The target is a uridine kinase from Erysipelotrichaceae, an enzyme that phosphorylates uridine. The site is a largely hydrophobic surface where helices meet a β-sheet, bordered by an exposed strand near the C-terminus.

The target sequence, possibly a single domain, is: METSSRSLKSPLIISLDGRCASGKTTLAGLLESRLPDCVVVHLDDFFLQPDQRTPERYARPGKNVDDQRAAAEVLEPAWRGQSIVYRPFLCRTMSLQDPIDLGCPRILILEGAYSCNQDLAKYADLKIFVTISPVLQQERILKRNGPQKLKDFQDKWIPLEEKYFATLNPVSDFDLVVDLSAL

The starting minibinder, of 73 residues, is: GPITVKALGGNYELLVILVTIILDLMYAKKLKDSGSDPEEYKILMKQAKKEMKLYKKRAKEAAEKAAADSDNN

Folding the sequences together gives this model.
């Protein structure tokens, strides 16, 4: 029994994982706007803090995220039926910001690559994988971030994501695949 | 394996409606299994049926638009 104290008041918890530049964030926003009493937490608020940014941590597929803090501040309170109060990490200042209080929603969406990693997946009621073709992914990153950032994604971030999906969280383990490749 | 949903013509609308239906049904099941709110369960099931009708309507409209666009070559 991985967790034995889940409250009847806990929200439905959705993990929205998938490929970078696939449209996950847009999809999360549209779901939030359509679903009553729904909140989205973005894993962009849970980048690694300075003391976690070690070569060993960066080499671990699925662990380029402050998943212990996401569990402690978001998922565990949600499971216990408590208010979700979390501190965004801001890369510009390399620091945690003032807390955001999301209350006790009916539906919580945790959006971001690695939101279904080995330490977070146990909290999810529904696991969604969002994807696009490699060609469209590259085109979107180029248009949004420019060629210098595209090289960073191609050299580092995309290979880490693909290793995570190939070895630790295969697509067959998701409940729903959302393919945004159609032109 | 997983259920796969593809966006038609790059439009998120059909996808969002379908996922909304799935979430409404999952939440209704959570309420039914807990027994905590039978009136809200009924409301959610009615809402899911309404959303399914919307999905079918919008899917038909999308199919008609695709057919019209191909005739306009």
């Amino acid at each position: 029994m991985e967790t034995s104290s889940r409250s009847l008041k806990s929200p439905l918890i959705i993990s929205l994982d998938g490929r970078c530049a696939s449209g996950k964030t847009t999809l999360a926003g549209l779901l939030e706007s359509r679903l009553p009493d729904c909140v989205v937490v973005h894993l962009d608020d849970f980048f690694l803090q300075p003391d976690q940014r070690t070569p060993e941590r960066y080499a671990r597929p699925g662990k380029n995220v402050d998943d212990q803090r996401a569990a402690a501040e978001v998922l565990e309170p949600a499971w216990r039926g408590q208010s979700i109060v979390y501190r965004p990490f801001l890369c510009r200042t390399m620091s945690l910001q003032d807390p955001i209080d999301l209350g006790c929603p009916r539906i919580l969406i945790l959006e971001g690559a690695y939101s279904c990693n080995q330490d977070l997946a146990k909290y999810a009621d529904l696991k969604i994988f969002v994807t696009i073709s490699p060609v469209l992914q590259q085109e979107r990153i180029l248009k949004r971030n420019g060629p210098q950032k595209l090289k960073d994604f191609q050299d580092k971030w995309i290979p880490l994501e693909e290793k995570y999906f190939a070895t630790l969280n295969p697509v067959s383990d998701f409940d729903l695949v959302v393919d945004l490749s159609a032109l | 394996g997983p259920i796969t949903v593809k966006a038609l013509g790059g439009n998120y609308e059909l996808l969002v409606i379908l996922v909304t239906i799935i979430l409404d049904l999952m939440y209704a099941k959570k309420l039914k299994d807990s027994g905590s709110d039978p009136e809200e369960y009924k409301i959610l099931m009615k809402q899911a049926k309404k959303e399914m009708k919307l999905y079918k309507k919008r899917a038909k409209e999308a199919a008609e638009k695709a057919a019209a666009d191909s005739d306009n070559n």

All structures and binding effects are computed rather than measured, and may be mistaken. The binder pairs a short strand with target Asp175 to Asp179 and lays its first helix across the hydrophobic surface, while its second helix forms salt bridges to target Arg34 and Arg106. Below, substituted residues belong to the binder, and the residues they contact belong to the target.

The first design changes tyrosine 12 to leucine and tyrosine 27 to leucine. In the first helix, Tyr12 rests on Thr26, Leu30 and Leu180, and Tyr27 on Leu12 and Arg106. Put simply, the pair is predicted to make the binder stick more tightly, and this becomes the current lead. Position 12 keeps Leu30, while position 27 trades Arg106 for Ile107. Aliphatic side chains may suit these nonpolar surroundings, though neither substitution is isolated.

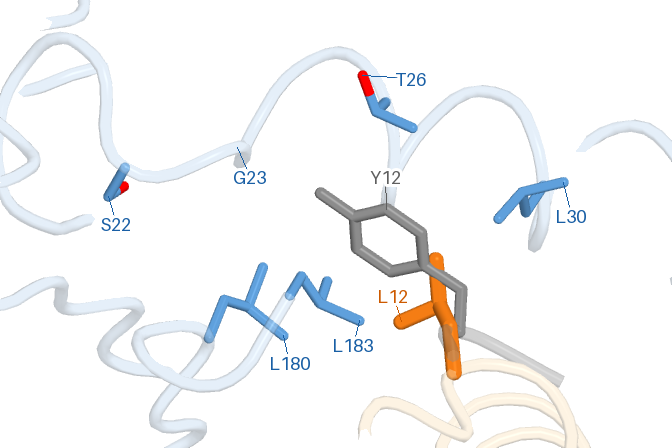
Tyrosine 12 to leucine near target Thr26, Leu30 and Leu180, with the old side chain gray, the new orange and target residues blue. Only one of the repeated predictions is pictured each time, with dashes for its possible hydrogen bonds; the text counts only contacts that most of the models share.

The next design combines glycine 10 to alanine, asparagine 11 to arginine, isoleucine 22 to valine and leucine 31 to glutamine. Ile22 contacts Leu126, Gly10 and Asn11 graze the target's C-terminus, and position 31 has no steady partner. Engineered into the current lead, these loosen predicted binding. Val22 retains Leu126, but the binder's strand loses hydrogen bonds to Val177 and Asp179, possibly because the altered loop shifts it.

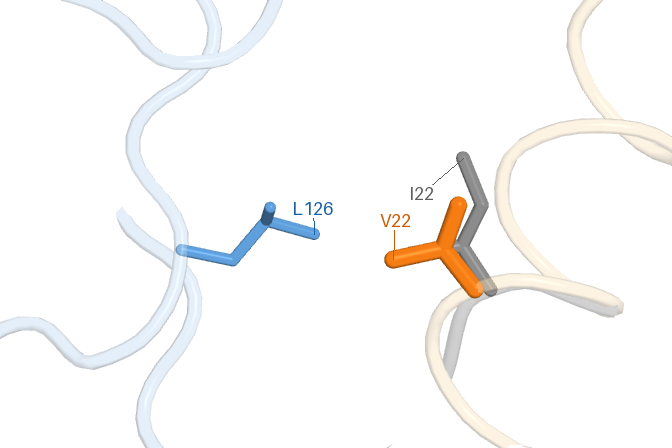
Isoleucine 22 to valine beside target Leu126.

Lysine 6 to arginine and glycine 10 to asparagine alter loop residues that respectively touch Asp179 and brush Ala182 and Leu183. With both installed, the binder is expected to prove roughly equivalent. Arg6 leaves Asp179 and Asn10 settles against Ala182, suggesting that these peripheral contacts are exchangeable.

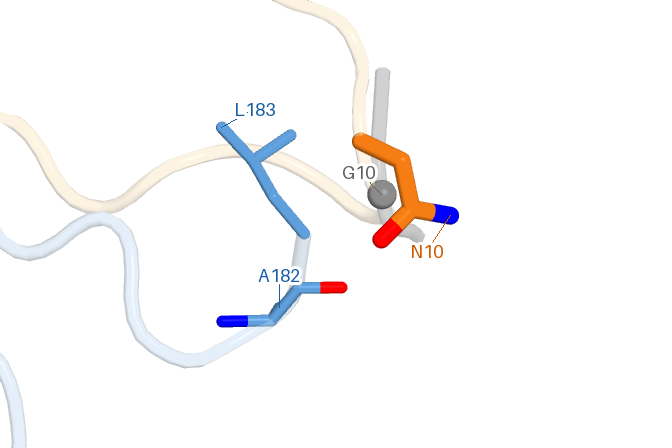
Glycine 10 to asparagine near target Ala182 and Leu183.

Another design introduces aspartate 24 to asparagine, leucine 27 to glutamine, tyrosine 55 to phenylalanine and asparagine 72 to aspartate. Position 27 sits against Leu12 and Ile107, Asp24 skims Leu35, and the others lack steady contacts. Should these be made, modelled recognition deteriorates. Gln27 loses Ile107, and a polar amide in this hydrophobic patch is a plausible cause.

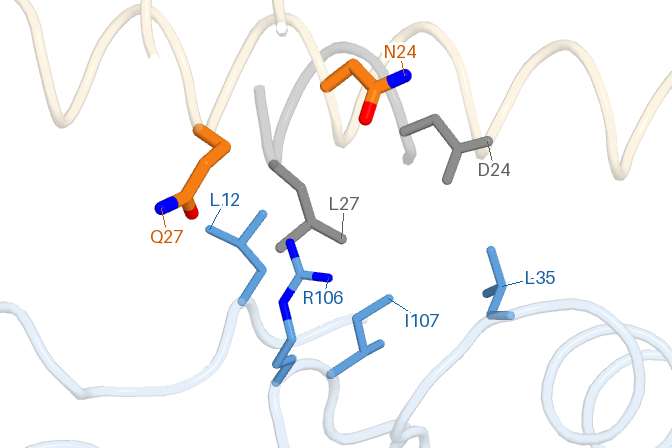
Leucine 27 to glutamine and aspartate 24 to asparagine, with target Leu12, Leu35 and Ile107.

Leucine 12 to isoleucine and leucine 27 to phenylalanine revisit the contacts with Leu30 and with Leu12 and Ile107. This pair leaves predicted affinity about as it is. Ile12 adds target Leu27 and Leu183, and Phe27 adds Arg106, so both positions seem to accept other hydrophobic shapes without clear benefit.

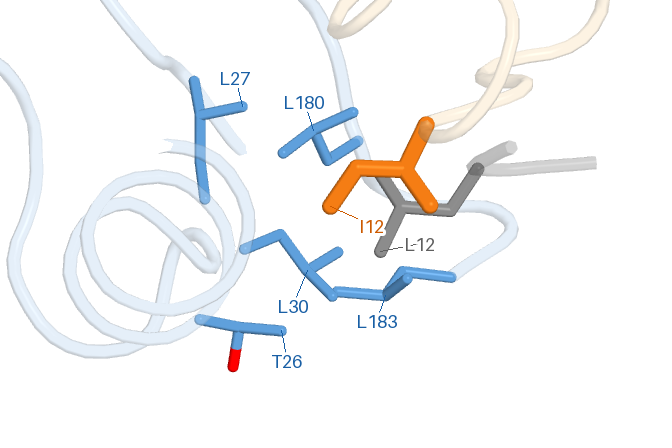
Leucine 12 to isoleucine among target Leu27, Leu30 and Leu183.

Next come proline 2 to glutamate, glycine 10 to alanine, lysine 30 to isoleucine and leucine 31 to phenylalanine. Pro2 lies on Val171, Ser172 and Val177, Lys30 hydrogen-bonds to the backbone of Leu8 and Ser10, and the other two contribute little contact. Compared with the current lead, this binder shows a large loss of computed affinity. Ile30 and Phe31 find new partners, but Glu2 makes only glancing contact. Its charge near Asp175, and the missing lysine hydrogen bonds, may both be costly.

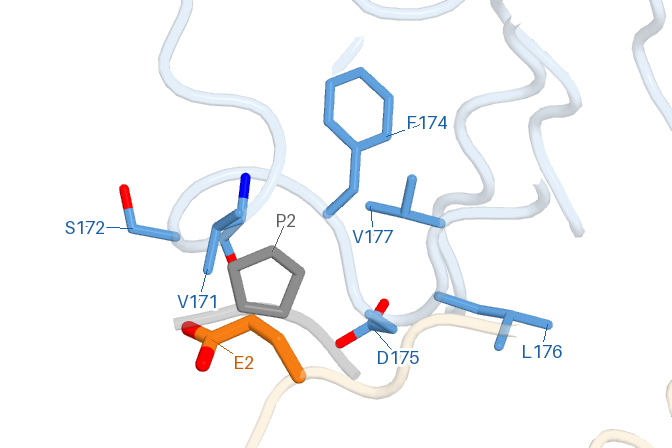
Proline 2 to glutamate near target Val171, Phe174 and Asp175.

Leucine 12 to tyrosine, leucine 15 to glutamine, leucine 27 to proline and leucine 31 to phenylalanine all fall in the first helix. Binder Leu15 contacts Leu27 and Val178, while positions 12 and 27 touch Leu30 and the Leu12 patch, respectively. Together they make the binder stick far less tightly in the prediction, with no reliable placement. Proline probably disrupts the helix, and glutamine puts polarity on its binding face.

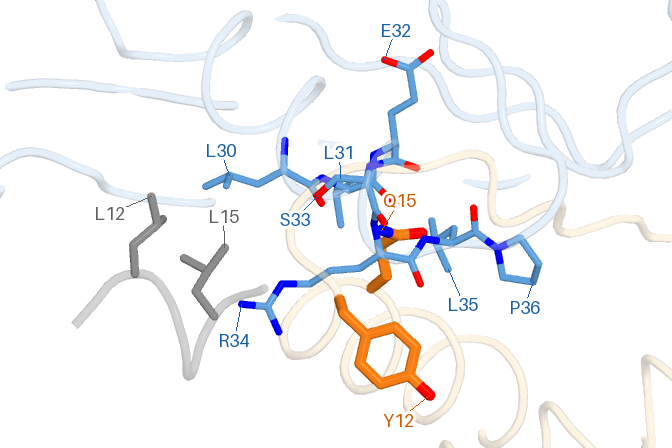
Leucine 15 to glutamine and leucine 12 to tyrosine, overlaid on the earlier pose near target Leu30, Leu31 and Arg34.

Valine 16 to proline and isoleucine 17 to tyrosine replace a residue resting on Leu30 and Arg34 and a neighbour that grazes Arg34. Built into the current lead, they greatly loosen modelled binding. Pro16 loses Leu30, and contacts elsewhere along the helix disappear. Lacking a backbone amide hydrogen, proline likely distorts this segment.

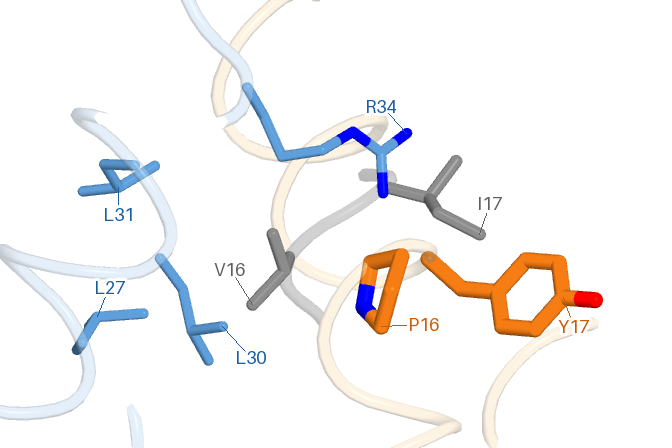
Valine 16 to proline and isoleucine 17 to tyrosine, near target Leu30 and Arg34.

The following design carries glutamate 13 to arginine, valine 19 to tyrosine, isoleucine 22 to leucine and leucine 31 to phenylalanine. Only Val19 and Ile22 have steady partners, target Leu31 and Leu126. With these installed, the binder is predicted to be far inferior, and its position becomes uncertain. Tyrosine may be too bulky for the space that valine fills.

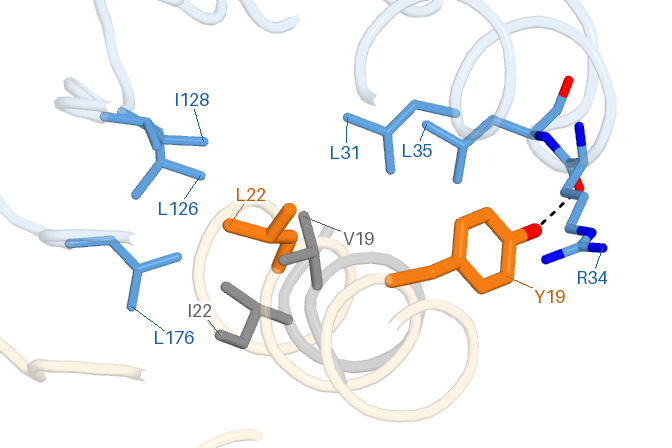
Valine 19 to tyrosine and isoleucine 22 to leucine, with target Leu31, Leu126 and Leu176.

Isoleucine 3 to tyrosine is joined by leucine 12 to tyrosine, leucine 15 to histidine and glutamate 40 to lysine. Ile3 pairs with the target strand and touches Leu176, the leucines contact Leu30, Leu27 and Val178, and Glu40 forms the Arg106 salt bridge. Predicted recognition deteriorates sharply, leaving no dependable arrangement. Crowding at the strand and repulsion between Lys40 and target Arg106 are both possible.

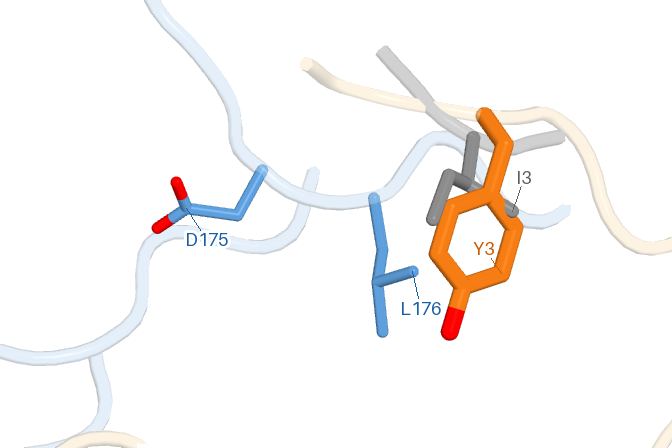
Isoleucine 3 to tyrosine beside target Asp175 and Leu176.

A further design makes isoleucine 3 to valine, valine 5 to alanine, isoleucine 17 to leucine and leucine 27 to methionine. The first two hydrogen-bond to the target strand, Ile17 skims Arg34, and position 27 contacts Leu12 and Ile107. The set leaves computed affinity essentially unchanged. Val3 keeps its pairing, Ala5 still bonds to Val177, and Met27 stays on Leu12. Backbone pairing evidently tolerates smaller side chains.

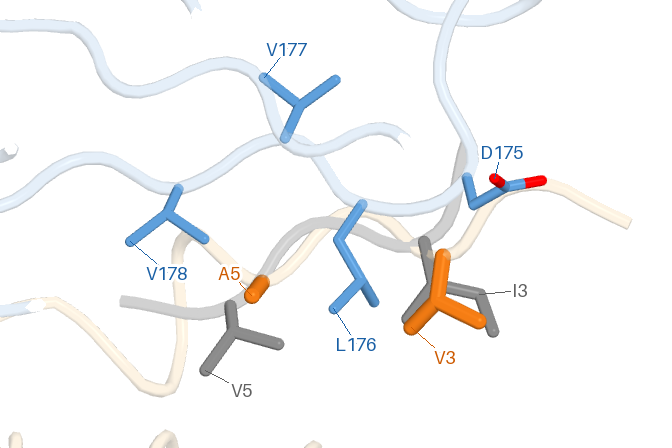
Isoleucine 3 to valine and valine 5 to alanine along target Asp175 to Val178.

Proline 2 to serine, leucine 15 to valine, isoleucine 22 to glutamine and leucine 31 to phenylalanine are then combined. The first three touch the Val171 region, Leu27 and Val178, and Leu126, respectively. Against the current lead, this binder shows a loss of predicted affinity. Ser2 gains a backbone bond to Val171, Val15 keeps its partners, and Gln22 moves to Leu176. The contacts identify no single cause, although Phe31, here without a steady partner, recurs in designs that score poorly.

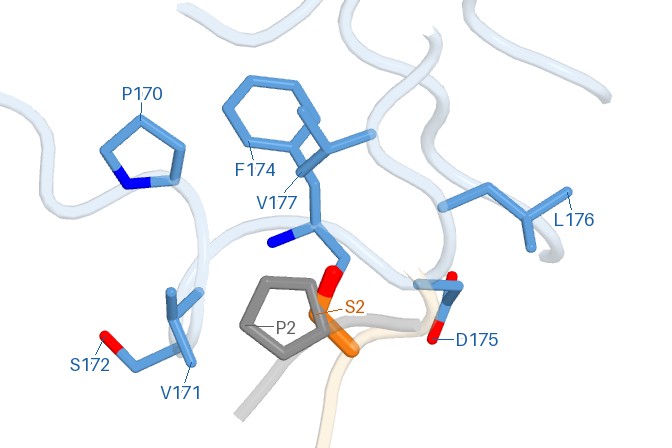
Proline 2 to serine near target Val171 and Asp175.

Proline 2 to alanine accompanies leucine 12 to histidine, leucine 15 to alanine and leucine 44 to valine. The original residues contact the Val171 region, Leu30, Leu27 and Val178, and, faintly, Arg106. The binder is predicted to stick much as before. Ala2 bonds to the Val171 backbone, Ala15 retains Val178, and His12 spreads over Thr26, Leu27, Leu30 and Leu180, perhaps compensating for the smaller alanine.

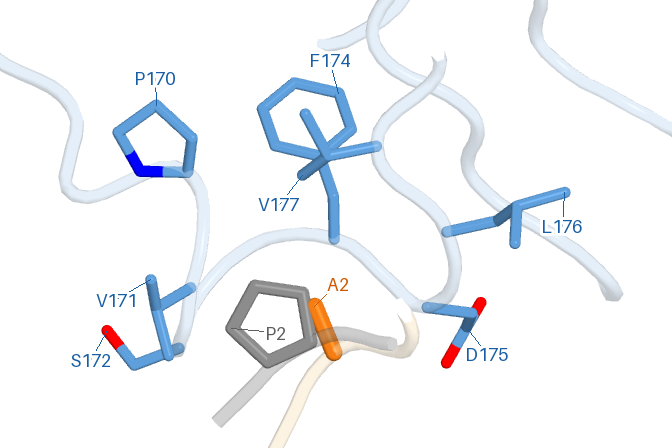
Proline 2 to alanine near target Val171 and Ser172.

Glycine 1 to histidine and valine 5 to phenylalanine alter the free N-terminus and a residue paired with Val177 and Asp179. Introduced together, they roughly preserve modelled binding. Phe5 keeps the Asp179 backbone bond, although pairing loosens elsewhere. Side-chain size appears to matter little at position 5.

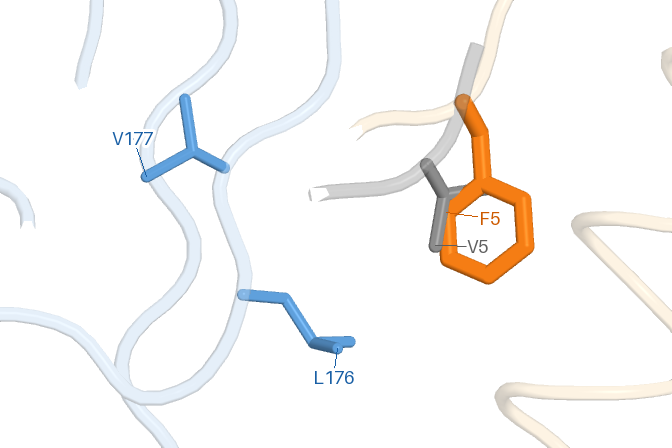
Valine 5 to phenylalanine beside target Leu176 and Val177.

The next design has alanine 7 to proline, isoleucine 22 to threonine, aspartate 24 to asparagine and glutamate 40 to phenylalanine. Ala7 bonds to the Asp179 backbone and touches Leu183, Ile22 contacts Leu126, Asp24 skims Leu35, and Glu40 pairs with Arg106. With these installed, the binder is expected to prove far superior, and it becomes the current lead. Pro7 rests on Ala182 and Leu183, Thr22 on Leu176, and Asn24 remains marginal. Phe40 lies against Leu12, Pro36, Arg106 and Ile107. Burying this patch may outweigh an exposed salt bridge, but no substitution can be credited alone.

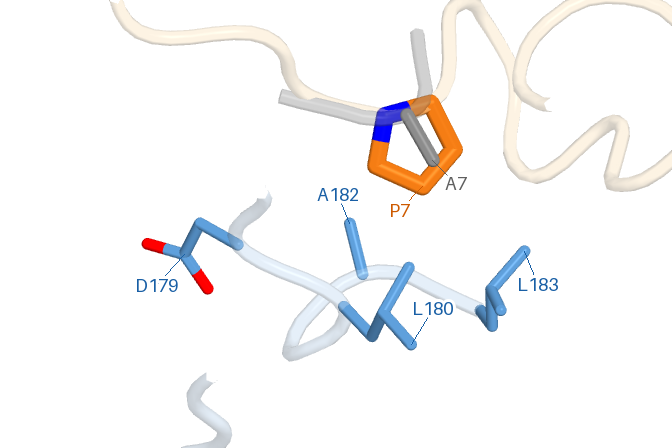
Alanine 7 to proline near target Asp179, Ala182 and Leu183.

Glycine 10 to arginine, asparagine 11 to glutamate, valine 16 to glycine and aspartate 37 to asparagine are made on this new lead. The first two graze the target's C-terminus, Val16 contacts Leu30, and Asp37 forms a salt bridge with Arg106. Predicted recognition deteriorates. Arg10 bonds to the Ala182 backbone, but Gly16 scarcely reaches Leu30 and Asn37 offers only a hydrogen bond. Lost packing, a more flexible helix and weaker charge pairing could each contribute.

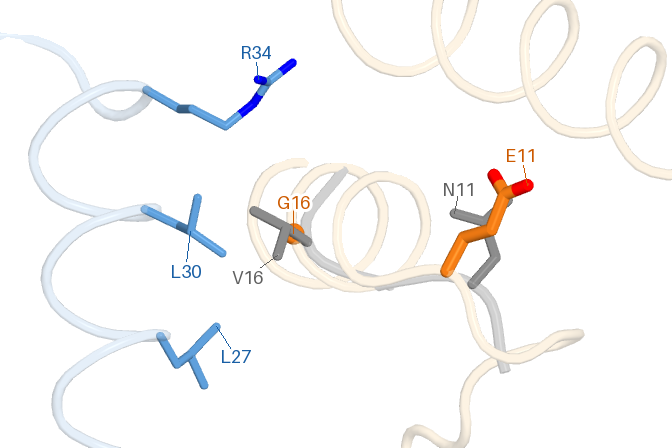
Valine 16 to glycine and asparagine 11 to glutamate, with target Leu27, Leu30 and Arg34.

The best design therefore carries Pro7, Leu12, Thr22, Asn24, Leu27 and Phe40. It is predicted to bind far better than the starting binder, with a confidently modelled interface.

Its sequence is: GPITVKPLGGNLELLVILVTITLNLMLAKKLKDSGSDPEFYKILMKQAKKEMKLYKKRAKEAAEKAAADSDNN

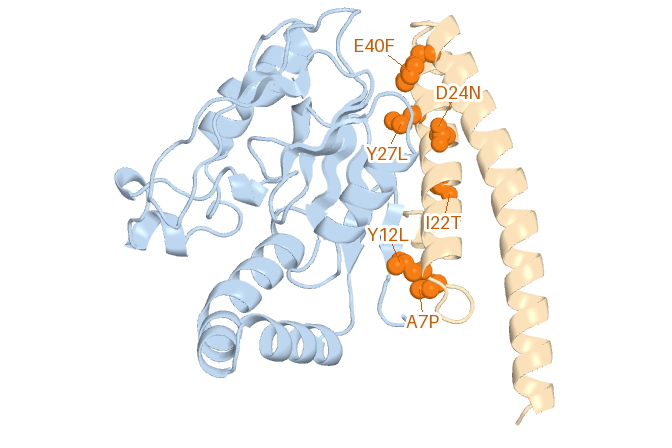
The final complex, with the target pale blue, the binder pale orange and the substituted side chains as orange spheres.

For this target, the predictions favor a binder whose positions 3 and 5 pair through their backbones with target Asp175 to Asp179, with a compact aliphatic side chain at 3 and more freedom at 5. They favor an unbroken helix with small or medium hydrophobic residues at 15, 16, 19 and 23, and a nonpolar residue at 27 against target Leu12 and Ile107. Position 12 is more permissive. Phe40, Pro7 and Thr22 are favored as a group, with binder Asp37 and Glu51 meeting target Arg106 and Arg34, and Lys30 bonding to the target backbone. Although tested only in combinations, the features to avoid are proline or glycine within the binding helix, polar residues at 15 or 27, tyrosine at 3 or 19, phenylalanine at 31, and charges placed beside like charges on the target.